# Side-chain swaps in a helical minibinder against a cyclic nucleotide-binding domain protein

## The starting interface

The starting design is a 71-residue minibinder that lays two helices against a cyclic nucleotide-binding domain-containing protein from an unclassified Armatimonadota bacterium. Every structure and outcome described here is computed, and none is measured.

Target: MGLLENLRHSYLVEGLTNDEIAAVASVADEMSFAADEDIIREGELATEIYVLLEGKVRVTTSTGEIIARLGPGAVFGELALFQHDDRTATVTADTAAVLARASASSLNALIDSNPGAGVKVLRNLGKTLCQRLRSSNVQLEAVLASL

Starting design: SILYRMLKILLSAFREILKHGGDDDDDAEEFFEETTEAMEEVLENTDDEEDQELLEEFLEETRELFREYRQ

Here is the predicted structure of the unmutated complex.
Amino acid sequence: MGLLENLRHSYLVEGLTNDEIAAVASVADEMSFAADEDIIREGELATEIYVLLEGKVRVTTSTGEIIARLGPGAVFGELALFQHDDRTATVTADTAAVLARASASSLNALIDSNPGAGVKVLRNLGKTLCQRLRSSNVQLEAVLASL
Amino acid sequence: SILYRMLKILLSAFREILKHGGDDDDDAEEFFEETTEAMEEVLENTDDEEDQELLEEFLEETRELFREYRQ
């Protein structure tokens, strides 16, 4: 069960060819976290995008309130592609977890060098953001996108 | 505001799509339609006057960008 195969289930790569998905995977790292280990800390500069591959994570506010729990397939932090803002919440492994991580700069470089794939990735992100915008809990969806 | 952040992201994504669209208008037009439809739906369903103003501003900006792209 490799990184490439797990990425195929992500909305981020919908409609990409196998070669294009492999290009996305080539700029990503597989990361493992133990339960209760922080993956993202609120206030850190947003520089990476994550896809949850195995396990569960929880999203907490500065007061310690858990506002979401995410399972495999979840993408978060995609705003790093467009903005250089601080993370708006903390993400912590709820169980032992495996994630794909890619730097925003590497993804942006890939998008620039492979415009066919790049436009598809941006369209997929936009479609998801539109769905989040329509959500009855738009506040939560905006936090997840800005992680 | 939270809505402002989401709208800013959508507009930024649209700008990048237009920058990289080249000769393929299908992706840009599809994104434009999906994005404006989403903004219009939220505008129709929100009671918040500031949110309405934000949505109207971003809708106008999105339409202007697409109009310029097609020229």

Swaps are always in the binder, and residues numbered above 71 belong to the target. In helix 1, Ile2 and Met6 lie near the target's Ala142, while Ile9, Leu10, Ser12, Ala13 and Ile17 cover a hydrophobic surface that includes Phe82, Leu122, Gly126 and Leu129. Glu16 and His20 face the target's Asp112. Helix 2 sets Phe31, Ala38 and Val42 along the target's Gly126, Cys130 and Leu133, and its acidic residues form salt bridges with Arg123 and Arg134.

Each trial modifies the current lead, the best design so far, and is compared with it.

## Helix 1 near the target's Val119 and Leu122

Trial 1. If Leu7Tyr + Ile17Leu is introduced, binding is predicted to weaken sharply. Tyr7 rests on the target's Leu133, which leucine only grazes. Leu17, however, leaves Leu122 for Val119 and Arg123, and the binder's Glu30 loses its salt bridge to Arg123. Leucine and isoleucine are equal in size but branch differently, so shape may matter here.

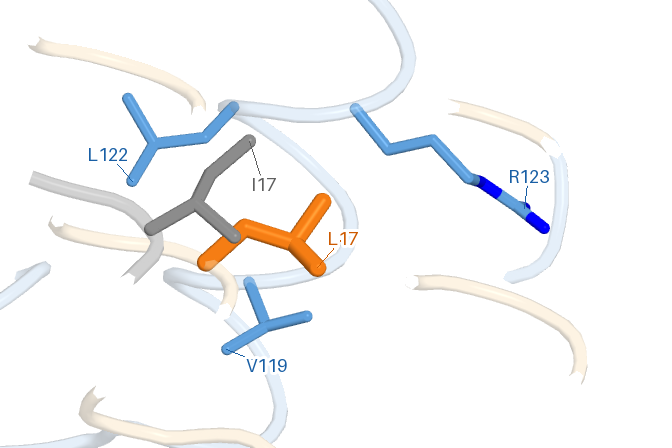
Ile17Leu beside the target's Val119, Leu122 and Arg123, with the old side chain gray, the new one orange and target residues blue. Throughout, dashed lines are the polar contacts of just the one model drawn; only those that persist from model to model count as bonds in the text.

Trial 2. Checked in silico, Ile17Lys + Glu41Asp looks like a large downgrade. The shorter Asp41 keeps the salt bridge to the target's Arg134 but no longer lies against it. Lys17 touches Val119 instead of Leu122, bringing a charge to a nonpolar patch, which is probably costly.

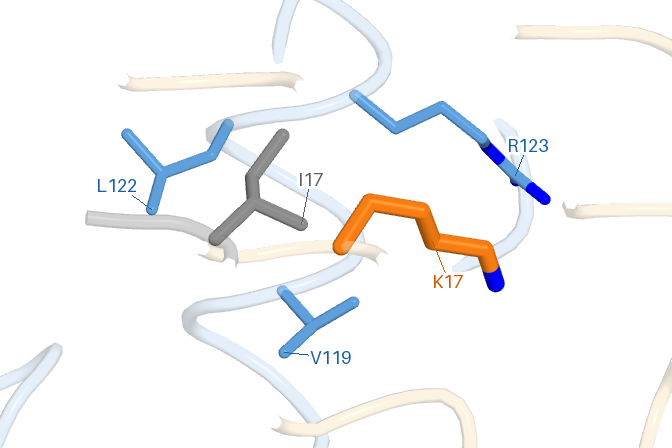
Ile17Lys with the target's Val119, Leu122 and Arg123.

Trial 3. With Ile17Asn + Glu41Tyr, the modelled binder engages the target less readily. Asn17 trades packing on Leu122 for a hydrogen bond to the backbone of Val119. Tyr41 lies against Arg134 but cannot pair with its charge, and the binder's His20 loses its hydrogen bond to Asp112. The new polar contact seems insufficient to offset these losses.

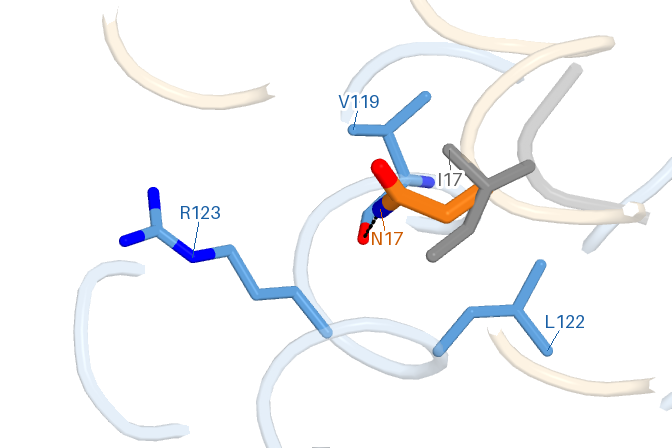
Ile17Asn with the target's Val119, Leu122 and Arg123.

## Helix 2 along the target's Gly126 and Cys130

Trial 4. Carrying Leu10Ile + Phe31Trp + Glu34Gln, the predicted complex appears far less stable than that of the current lead, still the starting design. Ile10 shifts from the target's Gly126 toward Leu133, Trp31 keeps Gly126 but gives up Arg123, and Gln34 settles against Lys127. Glycine leaves a shallow hollow on a helix, and the original leucine and phenylalanine may fit around it better.

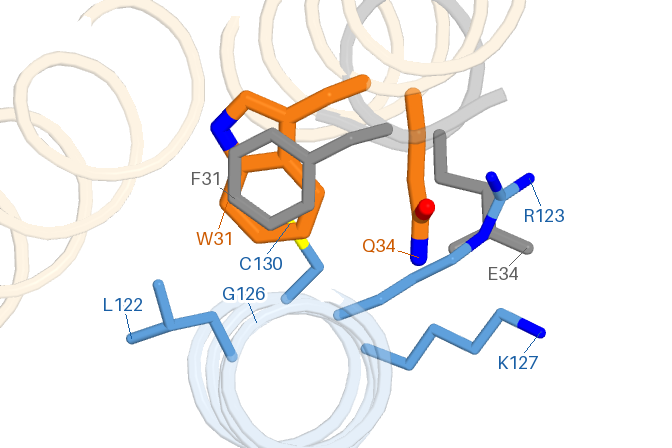
Phe31Trp + Glu34Gln with the target's Leu122, Arg123, Gly126, Lys127 and Cys130.

Trial 5. The Ser12Ala + Ala38Asn + Met39Leu variant is expected to bind less tightly than the current lead. Ala12 still meets the target's Phe82, and position 39 remains at the margin of Leu133. Asn38 keeps Cys130 and hydrogen-bonds to Arg134, but the binder's Glu41 stops packing on that arginine. The larger residue may disturb an existing pairing.

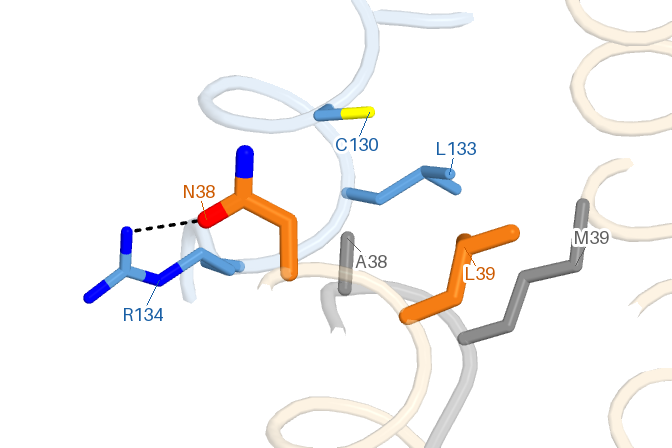
Ala38Asn + Met39Leu with the target's Cys130, Leu133 and Arg134.

## The binder's N-terminus and the target's C-terminal helix

Trial 6. As a result of Ile2Tyr + Thr35Trp, predicted affinity decreases. Tyr2 keeps the target's Ala142 and exchanges Gln139 for Val143, while Trp35 covers Cys130, which threonine only brushes. The contacts do not explain the decline.

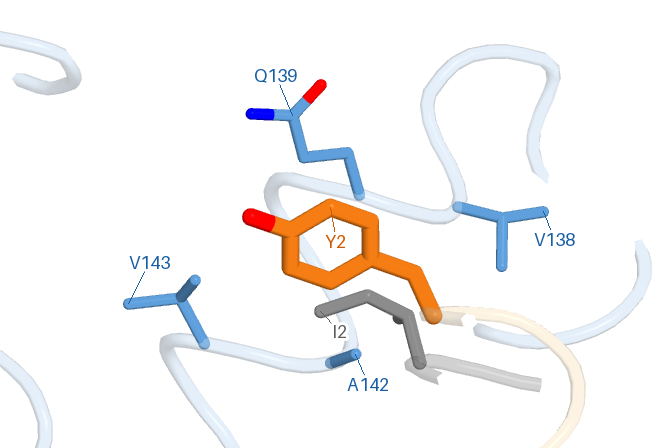
Ile2Tyr with the target's Val138, Gln139, Ala142 and Val143.

Trial 7. If Met6Phe + Thr35Trp is introduced, modelled binding weakens. Phe6 retains the target's Arg132 and Leu133 but moves from Val138 and Ala142 to Val143 and Leu144. The binder's Ile2 loses its contacts, and Ile9 leaves Phe82, suggesting that the rigid ring reseats this end. Trp35 again covers Cys130 and, being common to this trial and the previous one, may also contribute.

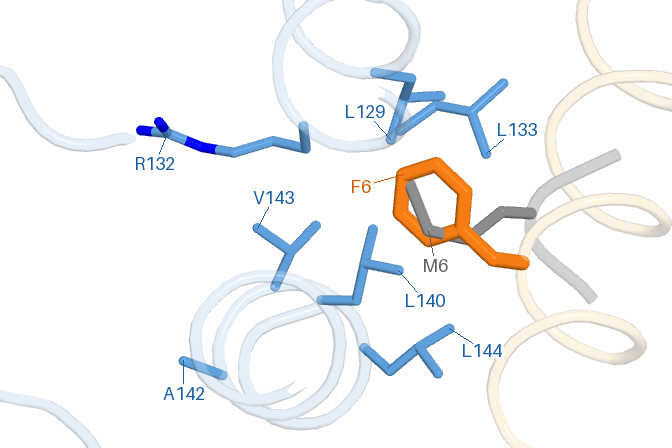
Met6Phe among the target's Leu129, Arg132, Leu133 and Ala142 to Leu144.

Trial 8. Checked in silico, Ile2Val + Gly21Leu + Glu41Arg looks like a downgrade. Val2 keeps only the target's Ala142, and Leu21 reaches Val119. Arg41 puts a positive charge where glutamate pairs with Arg134 and finds no stable partner, while the binder's Glu30 loses its bridge to Arg123. The lost charge pairs are a plausible cause.

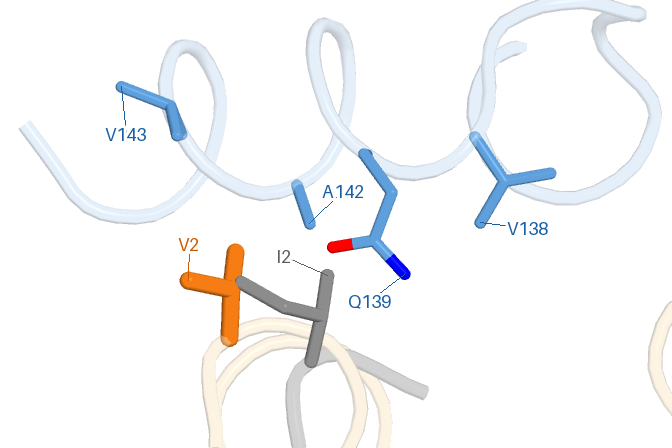
Ile2Val with the target's Val138, Gln139, Ala142 and Val143.

## The central patch and its surroundings

Trial 9. With Leu10Tyr + Phe31Ser, the binder is predicted to engage the target far less readily. No reliable bound arrangement emerges, so the new contacts are unknown. Both original residues cover the target's Gly126. Tyrosine may be too bulky for that space, and serine removes most of a nonpolar surface.

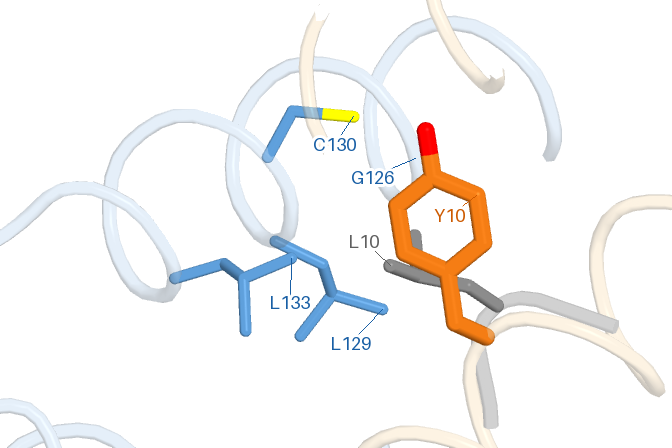
Leu10Tyr laid onto the earlier design's pose, with the target's Gly126, Leu129, Cys130 and Leu133.

Trial 10. Carrying Ile2Leu + Glu34Lys, the modelled complex appears less stable than that of the current lead. Leu2 fails to hold isoleucine's contacts with the target's Gln139 and Ala142. Lys34 remains peripheral, like the glutamate, but places a positive charge near Arg134. Either lost packing or repulsion could be responsible.

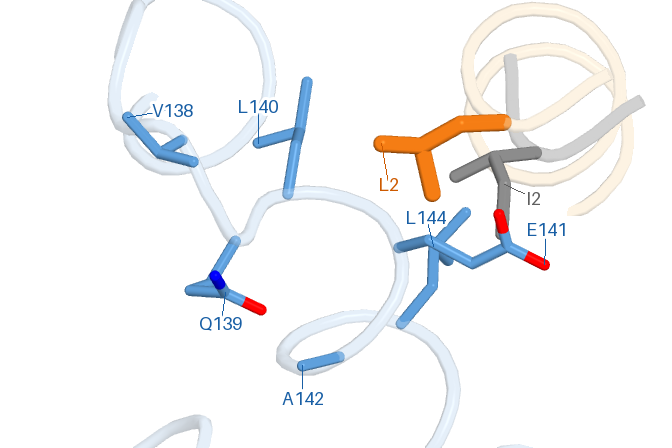
Ile2Leu with the target's Val138 to Ala142 and Leu144.

Trial 11. The Ala13Lys + Phe31Thr variant is expected to bind far less tightly than the current lead. Its placement on the target is too uncertain to assign contacts. Lysine would bring a charge to the hydrophobic surface beside the target's Phe82, and threonine probably cannot replace the ring lying across Arg123 and Gly126.

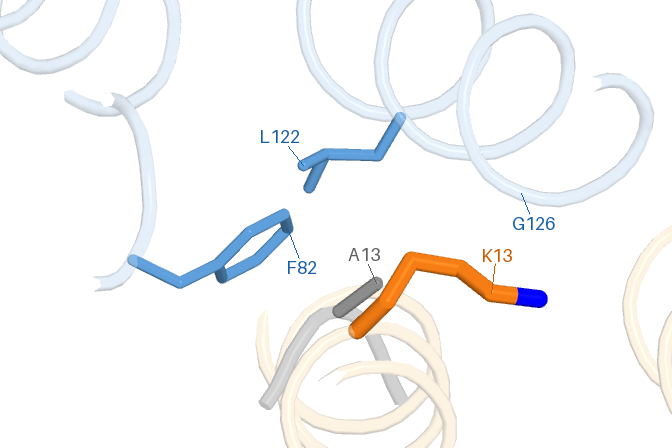
Ala13Lys with the target's Phe82, Leu122 and Gly126.

Trial 12. As a result of Met6Gln + Ala13Ile, predicted affinity increases, and this variant becomes the current lead. Where alanine touches only the target's Phe82, Ile13 also reaches Leu122, Leu125 and Gly126. Gln6 keeps Leu133 but gives up methionine's other contacts. Filling the nonpolar space at position 13 is the likelier source of the gain, although neither swap is tested alone.

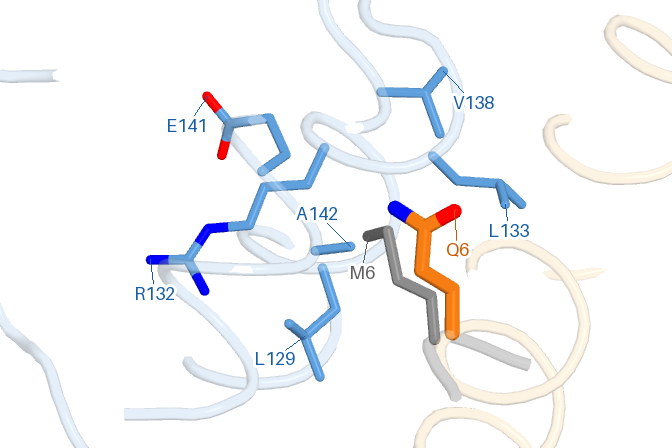
Met6Gln with the target's Leu129, Arg132, Leu133, Val138, Glu141 and Ala142.

## The flanks around the target's Asp112, Arg123 and Cys130

Trial 13. If Lys19Gln + Glu34Tyr is introduced, predicted binding stays about the same, and the current lead is kept. Gln19 drops lysine's marginal contact with the target's Asp112. Tyr34 adds Lys127 to the existing contact with Cys130, and the binder's Glu30 pairs with Lys127, while its Arg5 loses a hydrogen bond to Ser146. These changes may offset one another.

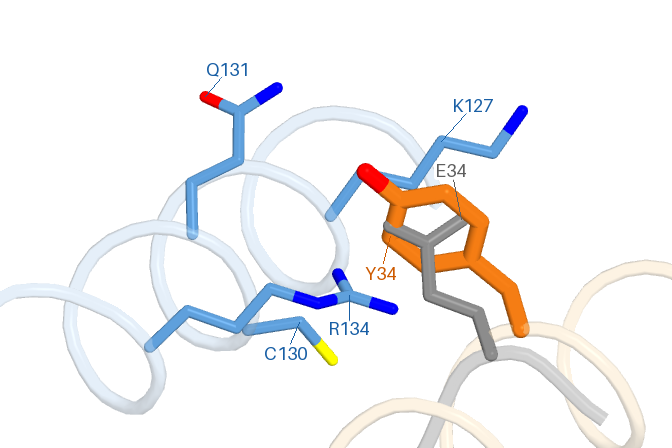
Glu34Tyr with the target's Lys127, Cys130, Gln131 and Arg134.

Trial 14. Checked in silico, Ser12Gln + His20Lys + Asp27Tyr looks like an upgrade, and all three swaps are carried forward. Gln12 stays on the target's Phe82. Lys20 replaces histidine's hydrogen bond to Asp112 with a salt bridge and lies along Ile111 and Leu122. Tyr27 gives up a bridge to Arg123 but spreads over Val119, Lys120 and Arg123. Lysine seems well suited to its site, with a hydrocarbon stem for the nonpolar residues and a charged tip for the acid.

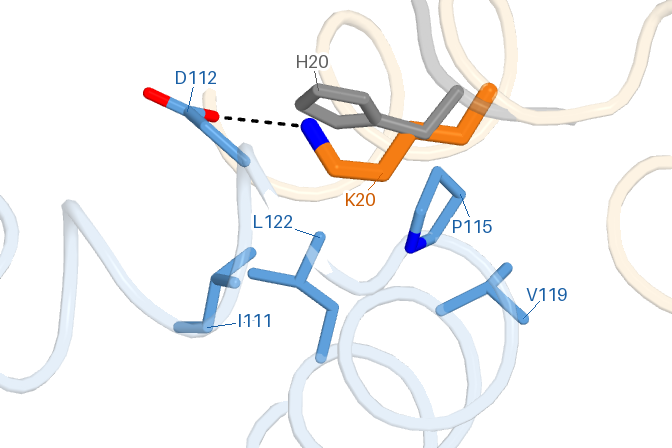
His20Lys with the target's Ile111, Asp112, Pro115, Val119 and Leu122.

Trial 15. With Ala38Gln + Val42Ile, the modelled binder engages the target less readily. Gln38 leaves the target's Cys130 for Arg134, and Ile42 adds Arg134 to its contact with Leu133. In helix 1, Leu7, Ile9 and Lys20 each lose some packing. Together with trial 5, this suggests that a larger polar residue at position 38 fits less well than alanine.

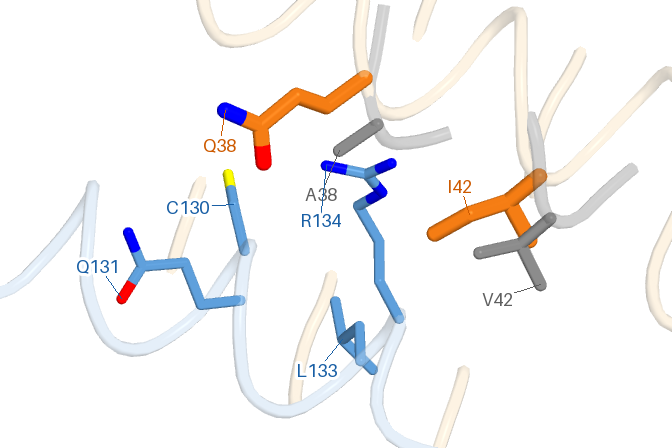
Ala38Gln + Val42Ile with the target's Cys130, Gln131, Leu133 and Arg134.

Trial 16. Carrying Ile17Val + Tyr27Val, the predicted complex appears about as stable as that of the current lead, which is retained. Val17 preserves contact with the target's Val119 and Leu122, whereas leucine, lysine and asparagine all lose Leu122. Branching at the beta carbon, shared by valine and isoleucine, may be what this site needs. Val27 touches only Arg123, so tyrosine's wider coverage seems dispensable.

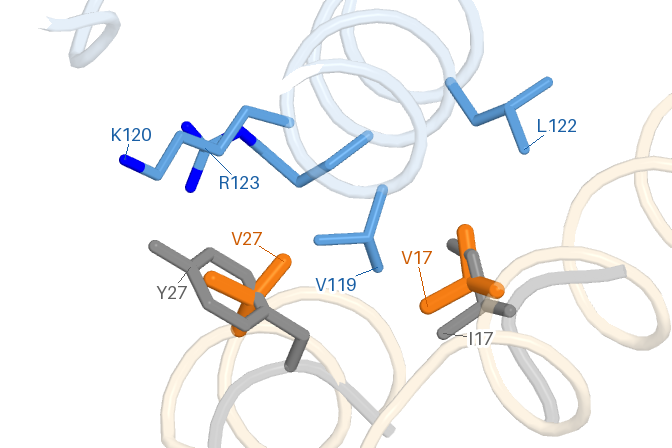
Ile17Val + Tyr27Val with the target's Val119, Lys120, Leu122 and Arg123.

Trial 17. The Glu16Arg + Glu34Ile variant is expected to bind more tightly than the current lead, and replaces it. Glu16 sits near the like charge of the target's Asp112, whereas Arg16 forms a salt bridge with it, hydrogen-bonds to Asn108 and packs on Leu122. Ile34 adds Lys127 to its contact with Cys130. Tyrosine makes those same contacts in trial 13 without a net gain, which points to the charge reversal at position 16 without proving it responsible.

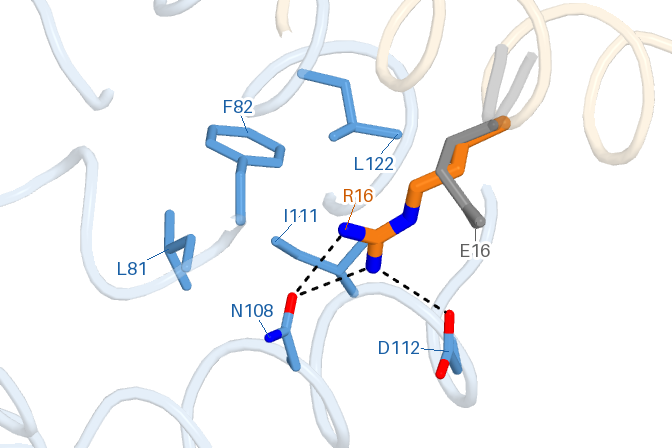
Glu16Arg with the target's Leu81, Phe82, Asn108, Ile111, Asp112 and Leu122.

Trial 18. As a result of Leu10Met + Glu30Val, predicted affinity falls steeply. Met10 keeps the target's Leu129 but leaves Gly126 and Cys130 for Leu133, much like the shift of isoleucine in trial 4. Val30 loses both the packing and the salt bridge with Arg123. A poorer central fit and a missing charge pair probably both contribute.

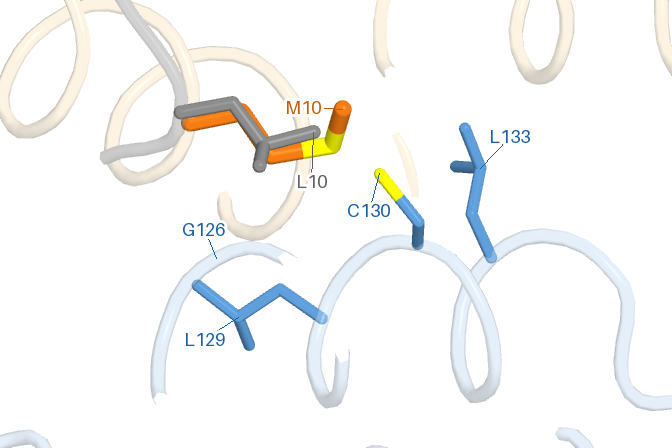
Leu10Met with the target's Gly126, Leu129, Cys130 and Leu133.

Trial 19. If Leu3Ile + Arg16Ser + Glu30Arg is introduced, binding is predicted to weaken sharply. Ile3 stays on the target's Leu133. Ser16 is too short to keep the links to Asn108 and Asp112 and only skims Leu122. Arg30 carries the same charge as Arg123 and makes no lasting contact. Losing these salt bridges is the likely explanation.

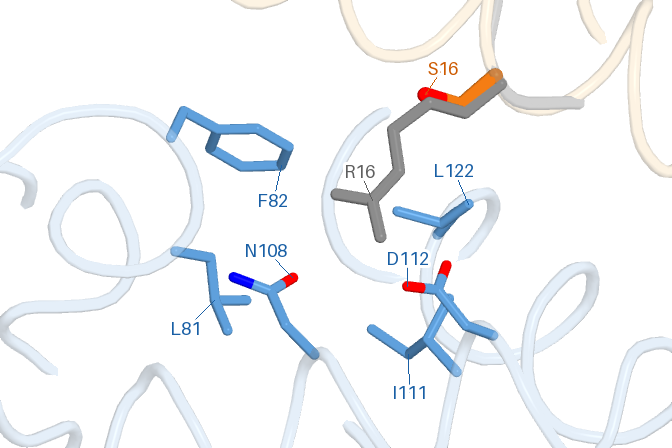
Arg16Ser with the target's Leu81, Phe82, Asn108, Ile111, Asp112 and Leu122.

## The resulting interface

The best design is the lead from trial 17, which carries Met6Gln + Ser12Gln + Ala13Ile + Glu16Arg + His20Lys + Asp27Tyr + Glu34Ile. It is predicted to bind far better than the starting design, and its interface is modelled with confidence.

Final design: SILYRQLKILLQIFRRILKKGGDDDDYAEEFFEITTEAMEEVLENTDDEEDQELLEEFLEETRELFREYRQ

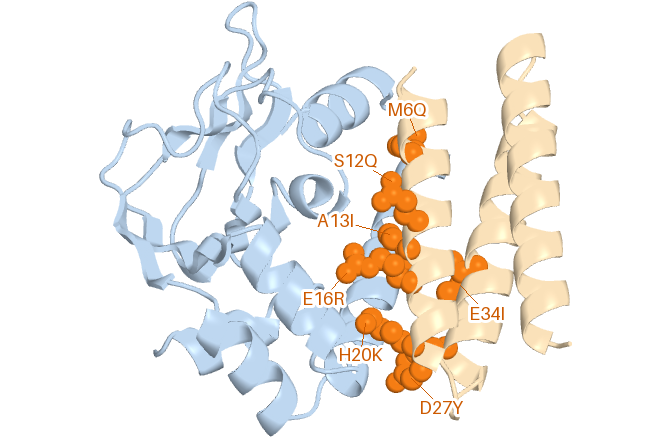
The final complex, with the target pale blue, the binder pale orange and side chains that differ from the start as orange spheres.

Because every trial combines swaps, preferences at single positions are inferences. The predictions favor a closely fitted hydrophobic center over the target's Phe82, Leu122, Gly126 and Leu129. The binder supplies it with Ile9, leucine at position 10, a larger nonpolar residue such as isoleucine at 13, isoleucine or valine at 17, and phenylalanine at 31. Every variant that replaces Leu10 or Phe31 fares far worse in the models.

Around that center, the predictions favor complementary charges: long basic side chains at binder positions 16 and 20 for the target's Asp112, and glutamates at 30 and 41 for Arg123 and Arg134. They also favor keeping Ile2 by the target's Ala142 and a small residue at 38 by Cys130, while positions 27 and 34 accept either aromatic or aliphatic side chains. The features to avoid are charged or small polar residues in the center, like charges facing the target's Asp112 or its arginines, and bulky rings at binder positions 2, 6, 10 and 35.